# Side-chain swaps in a minibinder against a Pontibacter PH domain protein

The target was a PH domain-containing protein from Pontibacter flavimaris, possibly a single domain of it.

Target sequence: MYLQRNQKQKTGEASAEFLALAEQQQARLTKHELWNDRYAIGLDEGQKKLLYLRKDDVQEQKLFLHLADFKKSTVSSESRDVNGTKVFDLIELRLAPRNPKHAEVRLEFYNKEVSIMLSGEMLLAQKWSSLISASIAEASPAGAASEKVVSA

Starting binder: DLEELKEILEDRLEYFYLFVKSEVDEIFKEGPTREAREEAEELFEKYFKKFMKEMENFLRENGVSEEDIEELKEDFEKAKEEMKKKLFA

Co-folded model of the target and the binder:
């Protein structure tokens, strides 16, 4: 279950370790989340940097991404229909690079091999896809300043 | 509160059952041989153990006492046997 901790902007104590990792990468995370004790994601909206951490049973995977290198974020999932209920095998974000010679980056949000409780990971992935897409749009080199003025 | 957490966990247990049922049905697609039943039972025990660990972590994160956690574990072990009957009958 992912829950809002409080109304008064107390800094998330569970995320202090993740924030320290972000500082090592010279990123100031303006938004971040942890879920299932295995995943963390953080966005520096000012510098358009994304940090992603996935803990597997024996090691950690860390990704540090400059969102200016990407053109699109989409939610992708693999699922089965069991008695009218979707049962998910995988939920992830796919980040398409601007340079088509670079590989697509995949950010896992849910994997049945990691956790068998579904705790709203599709909604979480949709939220982060929107946040990442907004940061990608702001990082666009063409016309971004004019669009910000009109949109803000 | 504890009653709301129990309702959430019951929903998650139903999802777990559907997940495992789908896995077991795949194992049984060419018939429930002795070897397929052994494979399906091992898979069920593996995933149920994972479910129980995740349930305990969820309850601890929500401030549930170890005493209440142990009572809920007993309830879920009973549900485990009912699920096994539905899957392996």
């Amino acid at each position: 279950m992912y829950l809002q901790r409080n109304q008064k902007q107390k800094t998330g104590e569970a995320s202090a370790e993740f924030l320290a990792l972000a500082e090592q990468q010279q990123a100031r995370l303006t938004k971040h989340e942890l879920w299932n004790d295995r995943y963390a994601i953080g966005l520096d909206e000012g510098q358009k940097k994304l940090l992603y951490l996935r803990k597997d049973d024996v090691q950690e995977q860390k990704l540090f991404l400059h969102l200016a290198d990407f053109k699109k974020s989409t939610v992708s999932s693999e699922s089965r229909d069991v008695n009218g209920t979707k049962v998910f095998d995988l939920i992830e974000l796919r980040l398409a690079p601007r340079n088509p010679k670079h590989a697509e980056v995949r950010l896992e949000f849910y994997n049945k091999e990691v956790s068998i409780m579904l705790s709203g990971e599709m909604l979480l992935a949709q939220k982060w896809s929107s946040l990442i897409s907004a940061s990608i749009a702001e990082a666009s080199p063409a016309g971004a300043a004019s669009e910000k003025v009109v949109s803000a | 509160d504890l009653e709301e957490l129990k309702e959430i966990l019951e929903d998650r247990l139903e999802y777990f059952y559907l997940f495992v049922k789908s896995e077991v049905d795949e194992i049984f697609k060419e018939g429930p041989t002795r070897e397929a039943r052994e494979e399906a039972e091992e898979l069920f025990e593996k995933y149920f153990k994972k479910f129980m660990k995740e349930m305990e972590n969820f309850l601890r994160e929500n401030g549930v006492s170890e005493e209440d956690i142990e009572e809920l574990k007993e309830d879920f072990e009973k549900a485990k046997e009912e699920m096994k009957k539905k899957l392996f009958a």

All structures and effects on binding described here were computed predictions, and none was measured.

1. The first variant changed the binder's glutamate 23 to glutamine and lysine 50 to phenylalanine. Predicted binding was far weaker than for the starting design, which remained the parent. Glu23, on helix 1, had formed salt bridges with the target's Arg80 and Lys112, despite lying near its like-charged Asp89. Lys50, on helix 2, had rested against target Ile116. The variant could not be placed reliably on the target. Glutamine has roughly the reach of glutamate but no charge, so losing the salt bridges was a plausible cause, although the bulky ring at position 50 may also have mattered.

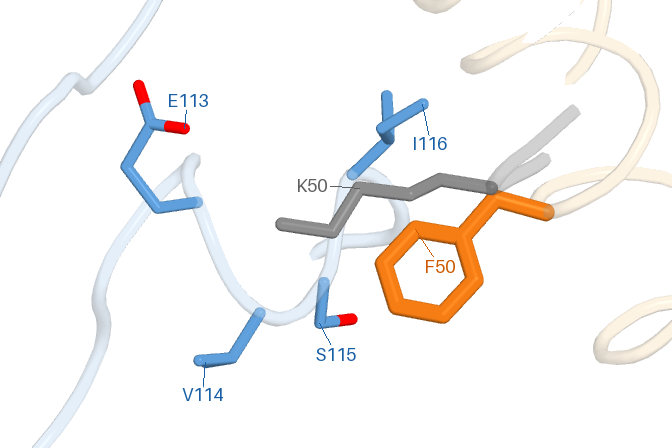
Lysine 50 to phenylalanine beside target Glu113, Val114, Ser115 and Ile116, with the old side chain in gray, the new one in orange and target residues in blue. In every panel, a dashed line is a polar contact in that particular model; the text follows the consensus of the predictions, so the two can differ.

2. Glutamate 23 to glutamine was next paired with tyrosine 47 to phenylalanine. This variant also ranked far worse and was discarded. Tyr47, on helix 2, had lain against the target's Ile116, and the swap removed only its hydroxyl, yet no dependable binding arrangement emerged. Suspicion therefore fell on the change shared with the first variant, the loss of charge at position 23.

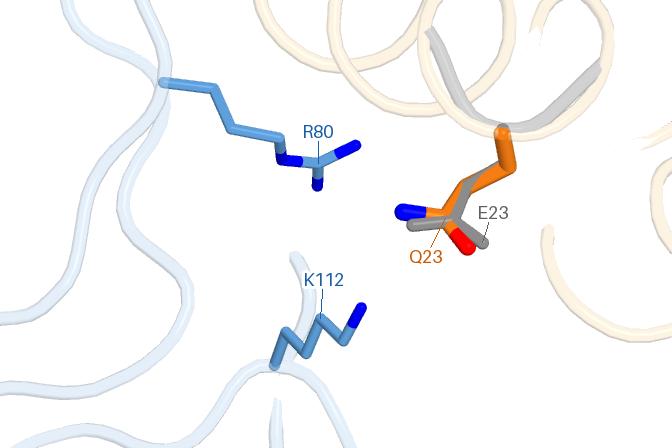
Glutamate 23 to glutamine near target Arg80 and Lys112, with the variant overlaid on the parent's pose.

3. Swapping glutamate 23 to aspartate together with lysine 50 to phenylalanine gave a large predicted loss, and the parent was kept. Once more the binder's position on the target was uncertain. Aspartate retains the negative charge but is one carbon shorter, and may have been unable to span the target's Arg80 and Lys112. Because Phe50 was present again, this variant could not establish that length was the problem.

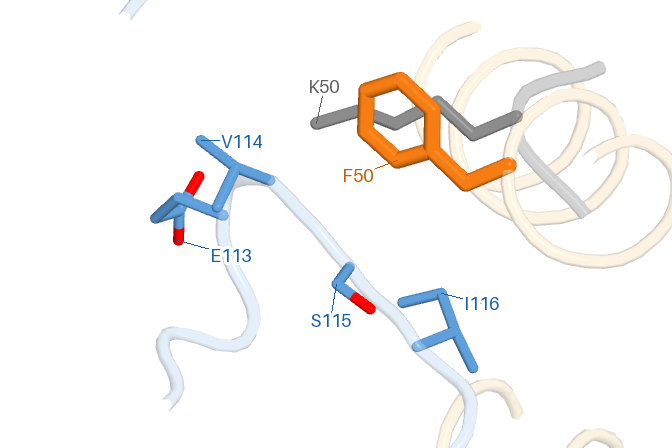
Lysine 50 to phenylalanine, shown with target residues Glu113 through Ile116.

4. With arginine 12 changed to histidine and glutamate 61 to lysine, the modelled interaction got stronger, and the variant became the parent. On helix 1, His12 kept the arginine's contact with target Met117 but gave up its hydrogen bond to Ser119. On helix 2, Glu61 had sat close to the target's Asp37, one negative charge facing another, whereas Lys61 formed a salt bridge with it. Turning repulsion into attraction was the likelier explanation, though the swaps were not tested separately.

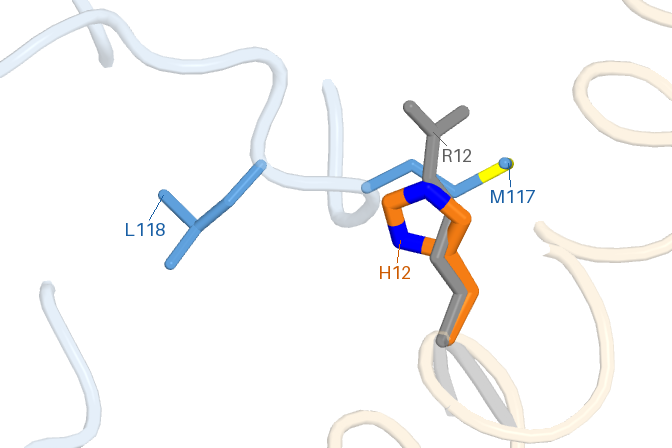
Arginine 12 to histidine near target Met117 and Leu118, with the old binder overlaid on the new pose.

5. The next variant took leucine 18 to tyrosine and tyrosine 47 to asparagine. It produced a predicted gain, and both swaps were carried forward. Leu18, on helix 1, had covered the target's strand residues Val82 and Thr85, and the larger tyrosine also reached Asn83 in the loop between them. Asn47 still touched target Ile116, but lacked the hydrogen bond that Tyr47 had made to Glu113 in the parent. Elsewhere, the binder's Lys21 came against target Val82, and its Glu54 against target Ile116. Broader packing may have outweighed the lost hydrogen bond.

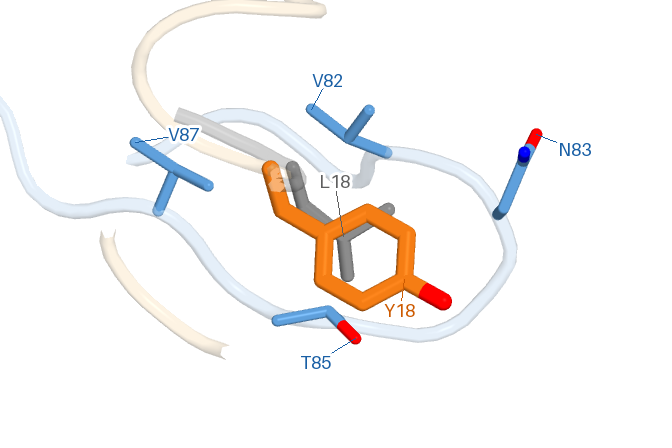
Leucine 18 to tyrosine among target Val82, Asn83, Thr85 and Val87.

6. Changing valine 20 to isoleucine and alanine 36 to threonine left predicted binding about the same, so neither swap was kept. The two positions, on helices 1 and 2 respectively, had no lasting contact with the target before or after. Target Val82 merely exchanged one binder neighbour, Lys21, for another, Ser22.

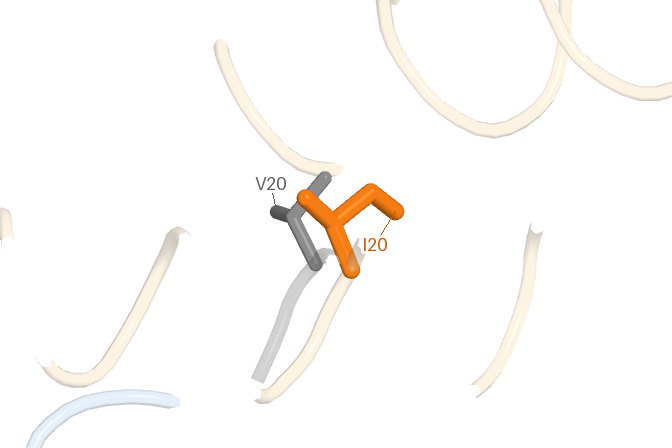
Valine 20 to isoleucine, with no target residue near enough to be drawn.

7. A variant carrying tyrosine 18 to asparagine and lysine 61 to leucine ranked worse, and the parent stood. Asn18 still touched the target's Val82 and Thr85 and formed hydrogen bonds to Asn83 and Thr85, but it offered less surface than the ring. Uncharged Leu61 lost the salt bridge to target Asp37 and found no other steady partner. The binder's Tyr15 picked up target Thr85, while its Lys21 left target Val82. The new hydrogen bonds apparently did not repay the combined loss of packing and charge pairing.

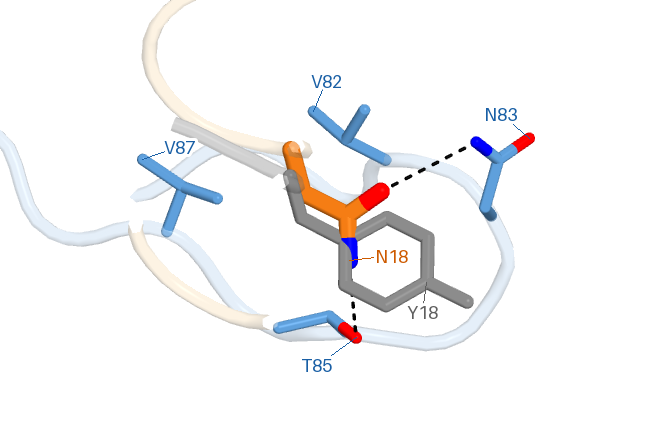
Tyrosine 18 to asparagine beside target Val82, Asn83, Thr85 and Val87.

8. Lysine 21 to leucine, combined with arginine 60 to lysine, gave no clear predicted change and was not adopted. On helix 1, Leu21 leaned on target Val82 just as the lysine had, suggesting that the hydrocarbon part of a lysine already served this contact. Position 60, on helix 2, did not engage the target with either side chain.

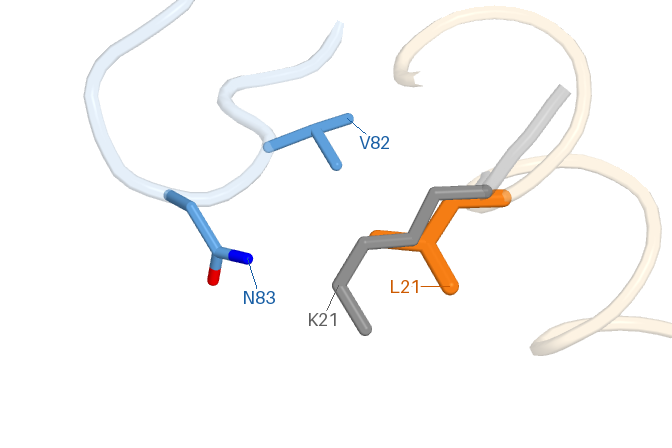
Lysine 21 to leucine next to target Val82 and Asn83.

9. When serine 22 was swapped to glycine and phenylalanine 76 to valine, predicted binding was stronger, and this variant replaced the parent. Ser22, on helix 1, had hydrogen-bonded to the target's Arg80, and Gly22 did so through its backbone. Position 76, on helix 3, had no steady target contact in either form. Removing the serine side chain may have made room for Arg80, or Val76 may have altered how the helices packed together. The contacts alone did not explain the gain.

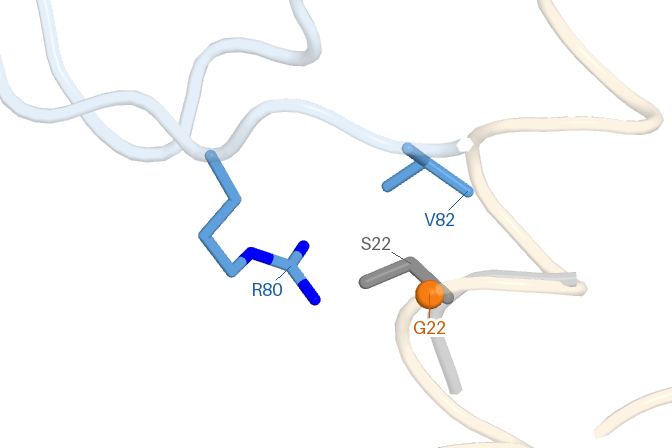
Serine 22 to glycine near target Arg80 and Val82.

10. Replacing tyrosine 15 with methionine and glutamate 23 with histidine made the modelled interaction far weaker, and both swaps were dropped. Tyr15, on helix 1, had nestled against the target's Val87 and Leu118 while hydrogen-bonding to the backbone of Phe88. Methionine is hydrophobic but has neither ring nor hydroxyl, and histidine cannot supply a negative charge for target Arg80 and Lys112. The variant had no trustworthy pose, and either swap could have been responsible.

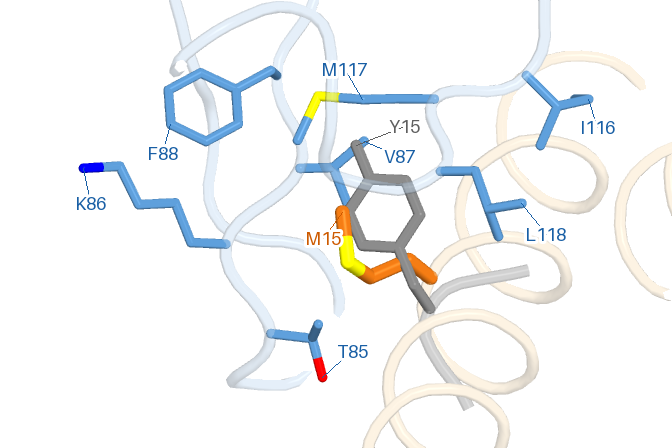
Tyrosine 15 to methionine, with target Thr85 through Phe88 and Ile116 through Leu118.

11. The variant with isoleucine 8 to arginine and methionine 55 to valine ranked about level with the parent, which was retained. Position 8, on helix 1, remained clear of the target. On helix 2, Met55 had only grazed target Met117, and Val55 packed against it. That added contact brought no evident benefit, perhaps because several binder residues already surrounded this methionine.

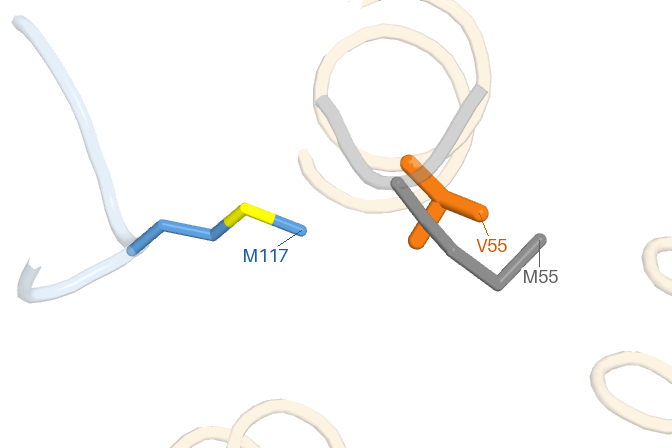
Methionine 55 to valine beside target Met117.

12. Histidine 12 to valine and asparagine 47 to phenylalanine together caused a predicted loss, so the parent was unchanged. Val12 kept the contact with target Met117 and added one with Tyr2, while Phe47 touched target Ile116 as the asparagine had. These contacts did not account for the loss. Making two interface positions more hydrophobic had not been enough to improve the design.

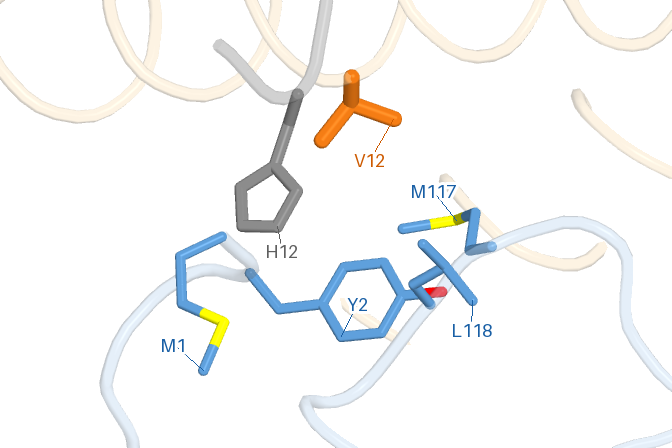
Histidine 12 to valine with target Met1, Tyr2, Met117 and Leu118.

13. Phenylalanine 19 was changed to asparagine, and lysine 61 back to glutamate. Predicted binding was weaker, and the variant was set aside. The ring of Phe19, on helix 1, had bridged the target's Val87, Lys112 and Ile116. Of these, Asn19 kept only Val87, and it hydrogen-bonded to target Arg80, which lost its salt bridge with the binder's Glu23. Glu61 again faced the like charge of target Asp37. On helix 2, Phe51 gained contact with target Ile116, but Lys50 lost a hydrogen bond to the backbone of target Val114, and Phe58 left target Met117. Reduced hydrophobic cover and poorer charge pairing could both have contributed.

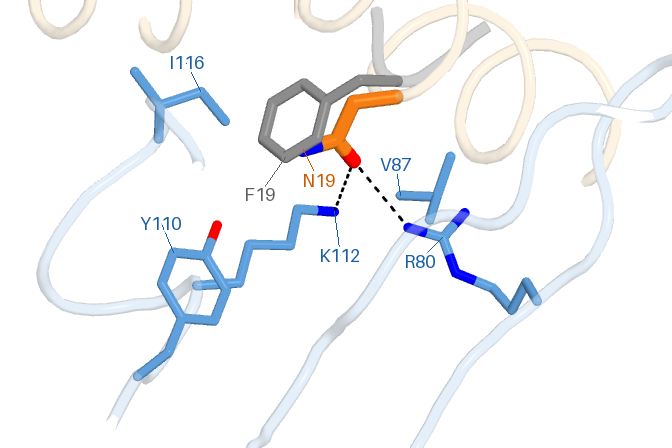
Phenylalanine 19 to asparagine among target Arg80, Val87, Tyr110, Lys112 and Ile116.

14. After swapping phenylalanine 16 to methionine and tyrosine 18 back to leucine, the design ranked worse, and neither swap was retained. Met16, on helix 1, preserved the contact with target Ile116, while Leu18 held target Val82 and Thr85 but no longer reached Asn83. Contacts along helix 2 also changed. Lys46 gained a salt bridge to target Glu113, and Lys50 moved its hydrogen bond from the backbone of target Val114 to that of Lys112 and touched Ser115. The binder's Asn47 and Glu54 both lost target Ile116. The result fitted a preference for tyrosine at position 18, without isolating it.

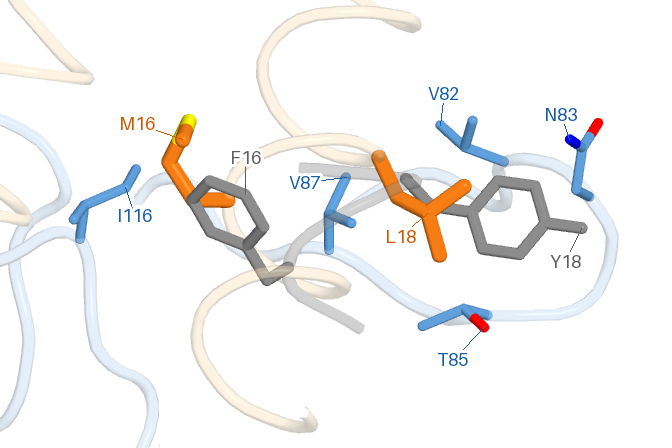
Tyrosine 18 to leucine and phenylalanine 16 to methionine, with target Val82, Asn83, Thr85, Val87 and Ile116.

15. Tyrosine 15 to arginine, paired with phenylalanine 58 to alanine, led to a large predicted loss, and the parent was kept. Arg15 made no stable contact, forfeiting the packing on target Val87 and Leu118 and the hydrogen bond to the Phe88 backbone. Phe58, on helix 2, had covered target Met117, but Ala58 only brushed the target's Met1 and Leu3. The whole binder shifted, bringing its Ile8 onto target Met1. Removing both rings probably left too little to hold the original register.

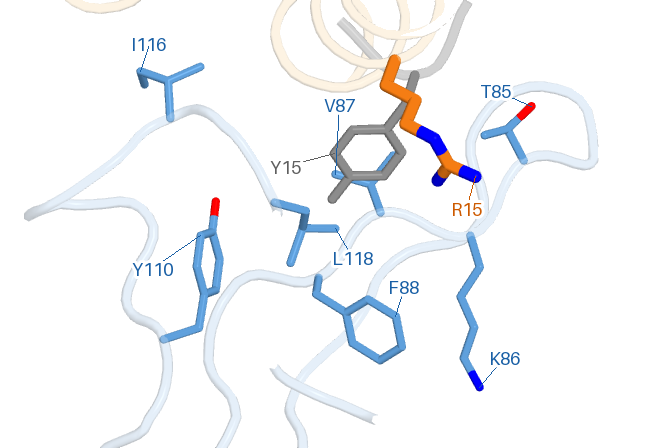
Tyrosine 15 to arginine, with target Thr85 through Phe88, Tyr110, Ile116 and Leu118.

The best design overall was variant 9, which had a confidently predicted interface and ranked far better than the start. It carried His12, Tyr18, Gly22, Asn47, Lys61 and Val76.

Final binder: DLEELKEILEDHLEYFYYFVKGEVDEIFKEGPTREAREEAEELFEKNFKKFMKEMENFLRKNGVSEEDIEELKEDVEKAKEEMKKKLFA

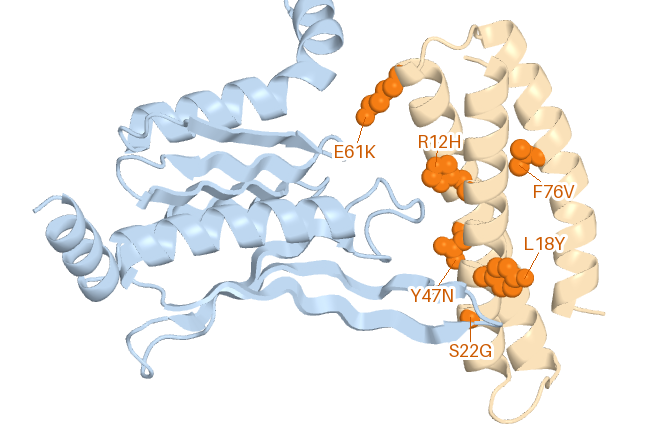
The final complex, with the target in pale blue, the binder in pale orange and side chains that differ from the start as orange spheres.

Because swaps came in pairs, preferences at single positions remained inferences. On helix 1, the predictions favored aromatic side chains: Tyr15 against target Val87, Leu118 and the Phe88 backbone, Tyr18 over target Val82, Asn83 and Thr85, and Phe19 across target Val87, Lys112 and Ile116. They also favored Glu23 facing the target's Arg80 and Lys112, and accommodated a glycine beside it at position 22.

The target's Ile116 and Met117 loop was covered by the binder's His12, Phe16, Asn47, Lys50, Phe51, Glu54 and Phe58, with Lys50 and Glu54 also hydrogen-bonding to the loop's backbone. Farther along helix 2, the predictions favored a positive charge at position 61, opposite target Asp37. They argued against replacing Tyr15 or Glu23, since every variant that did so ranked far worse, and against shrinking the rings at positions 18, 19 and 58 or putting a neutral or acidic side chain at position 61.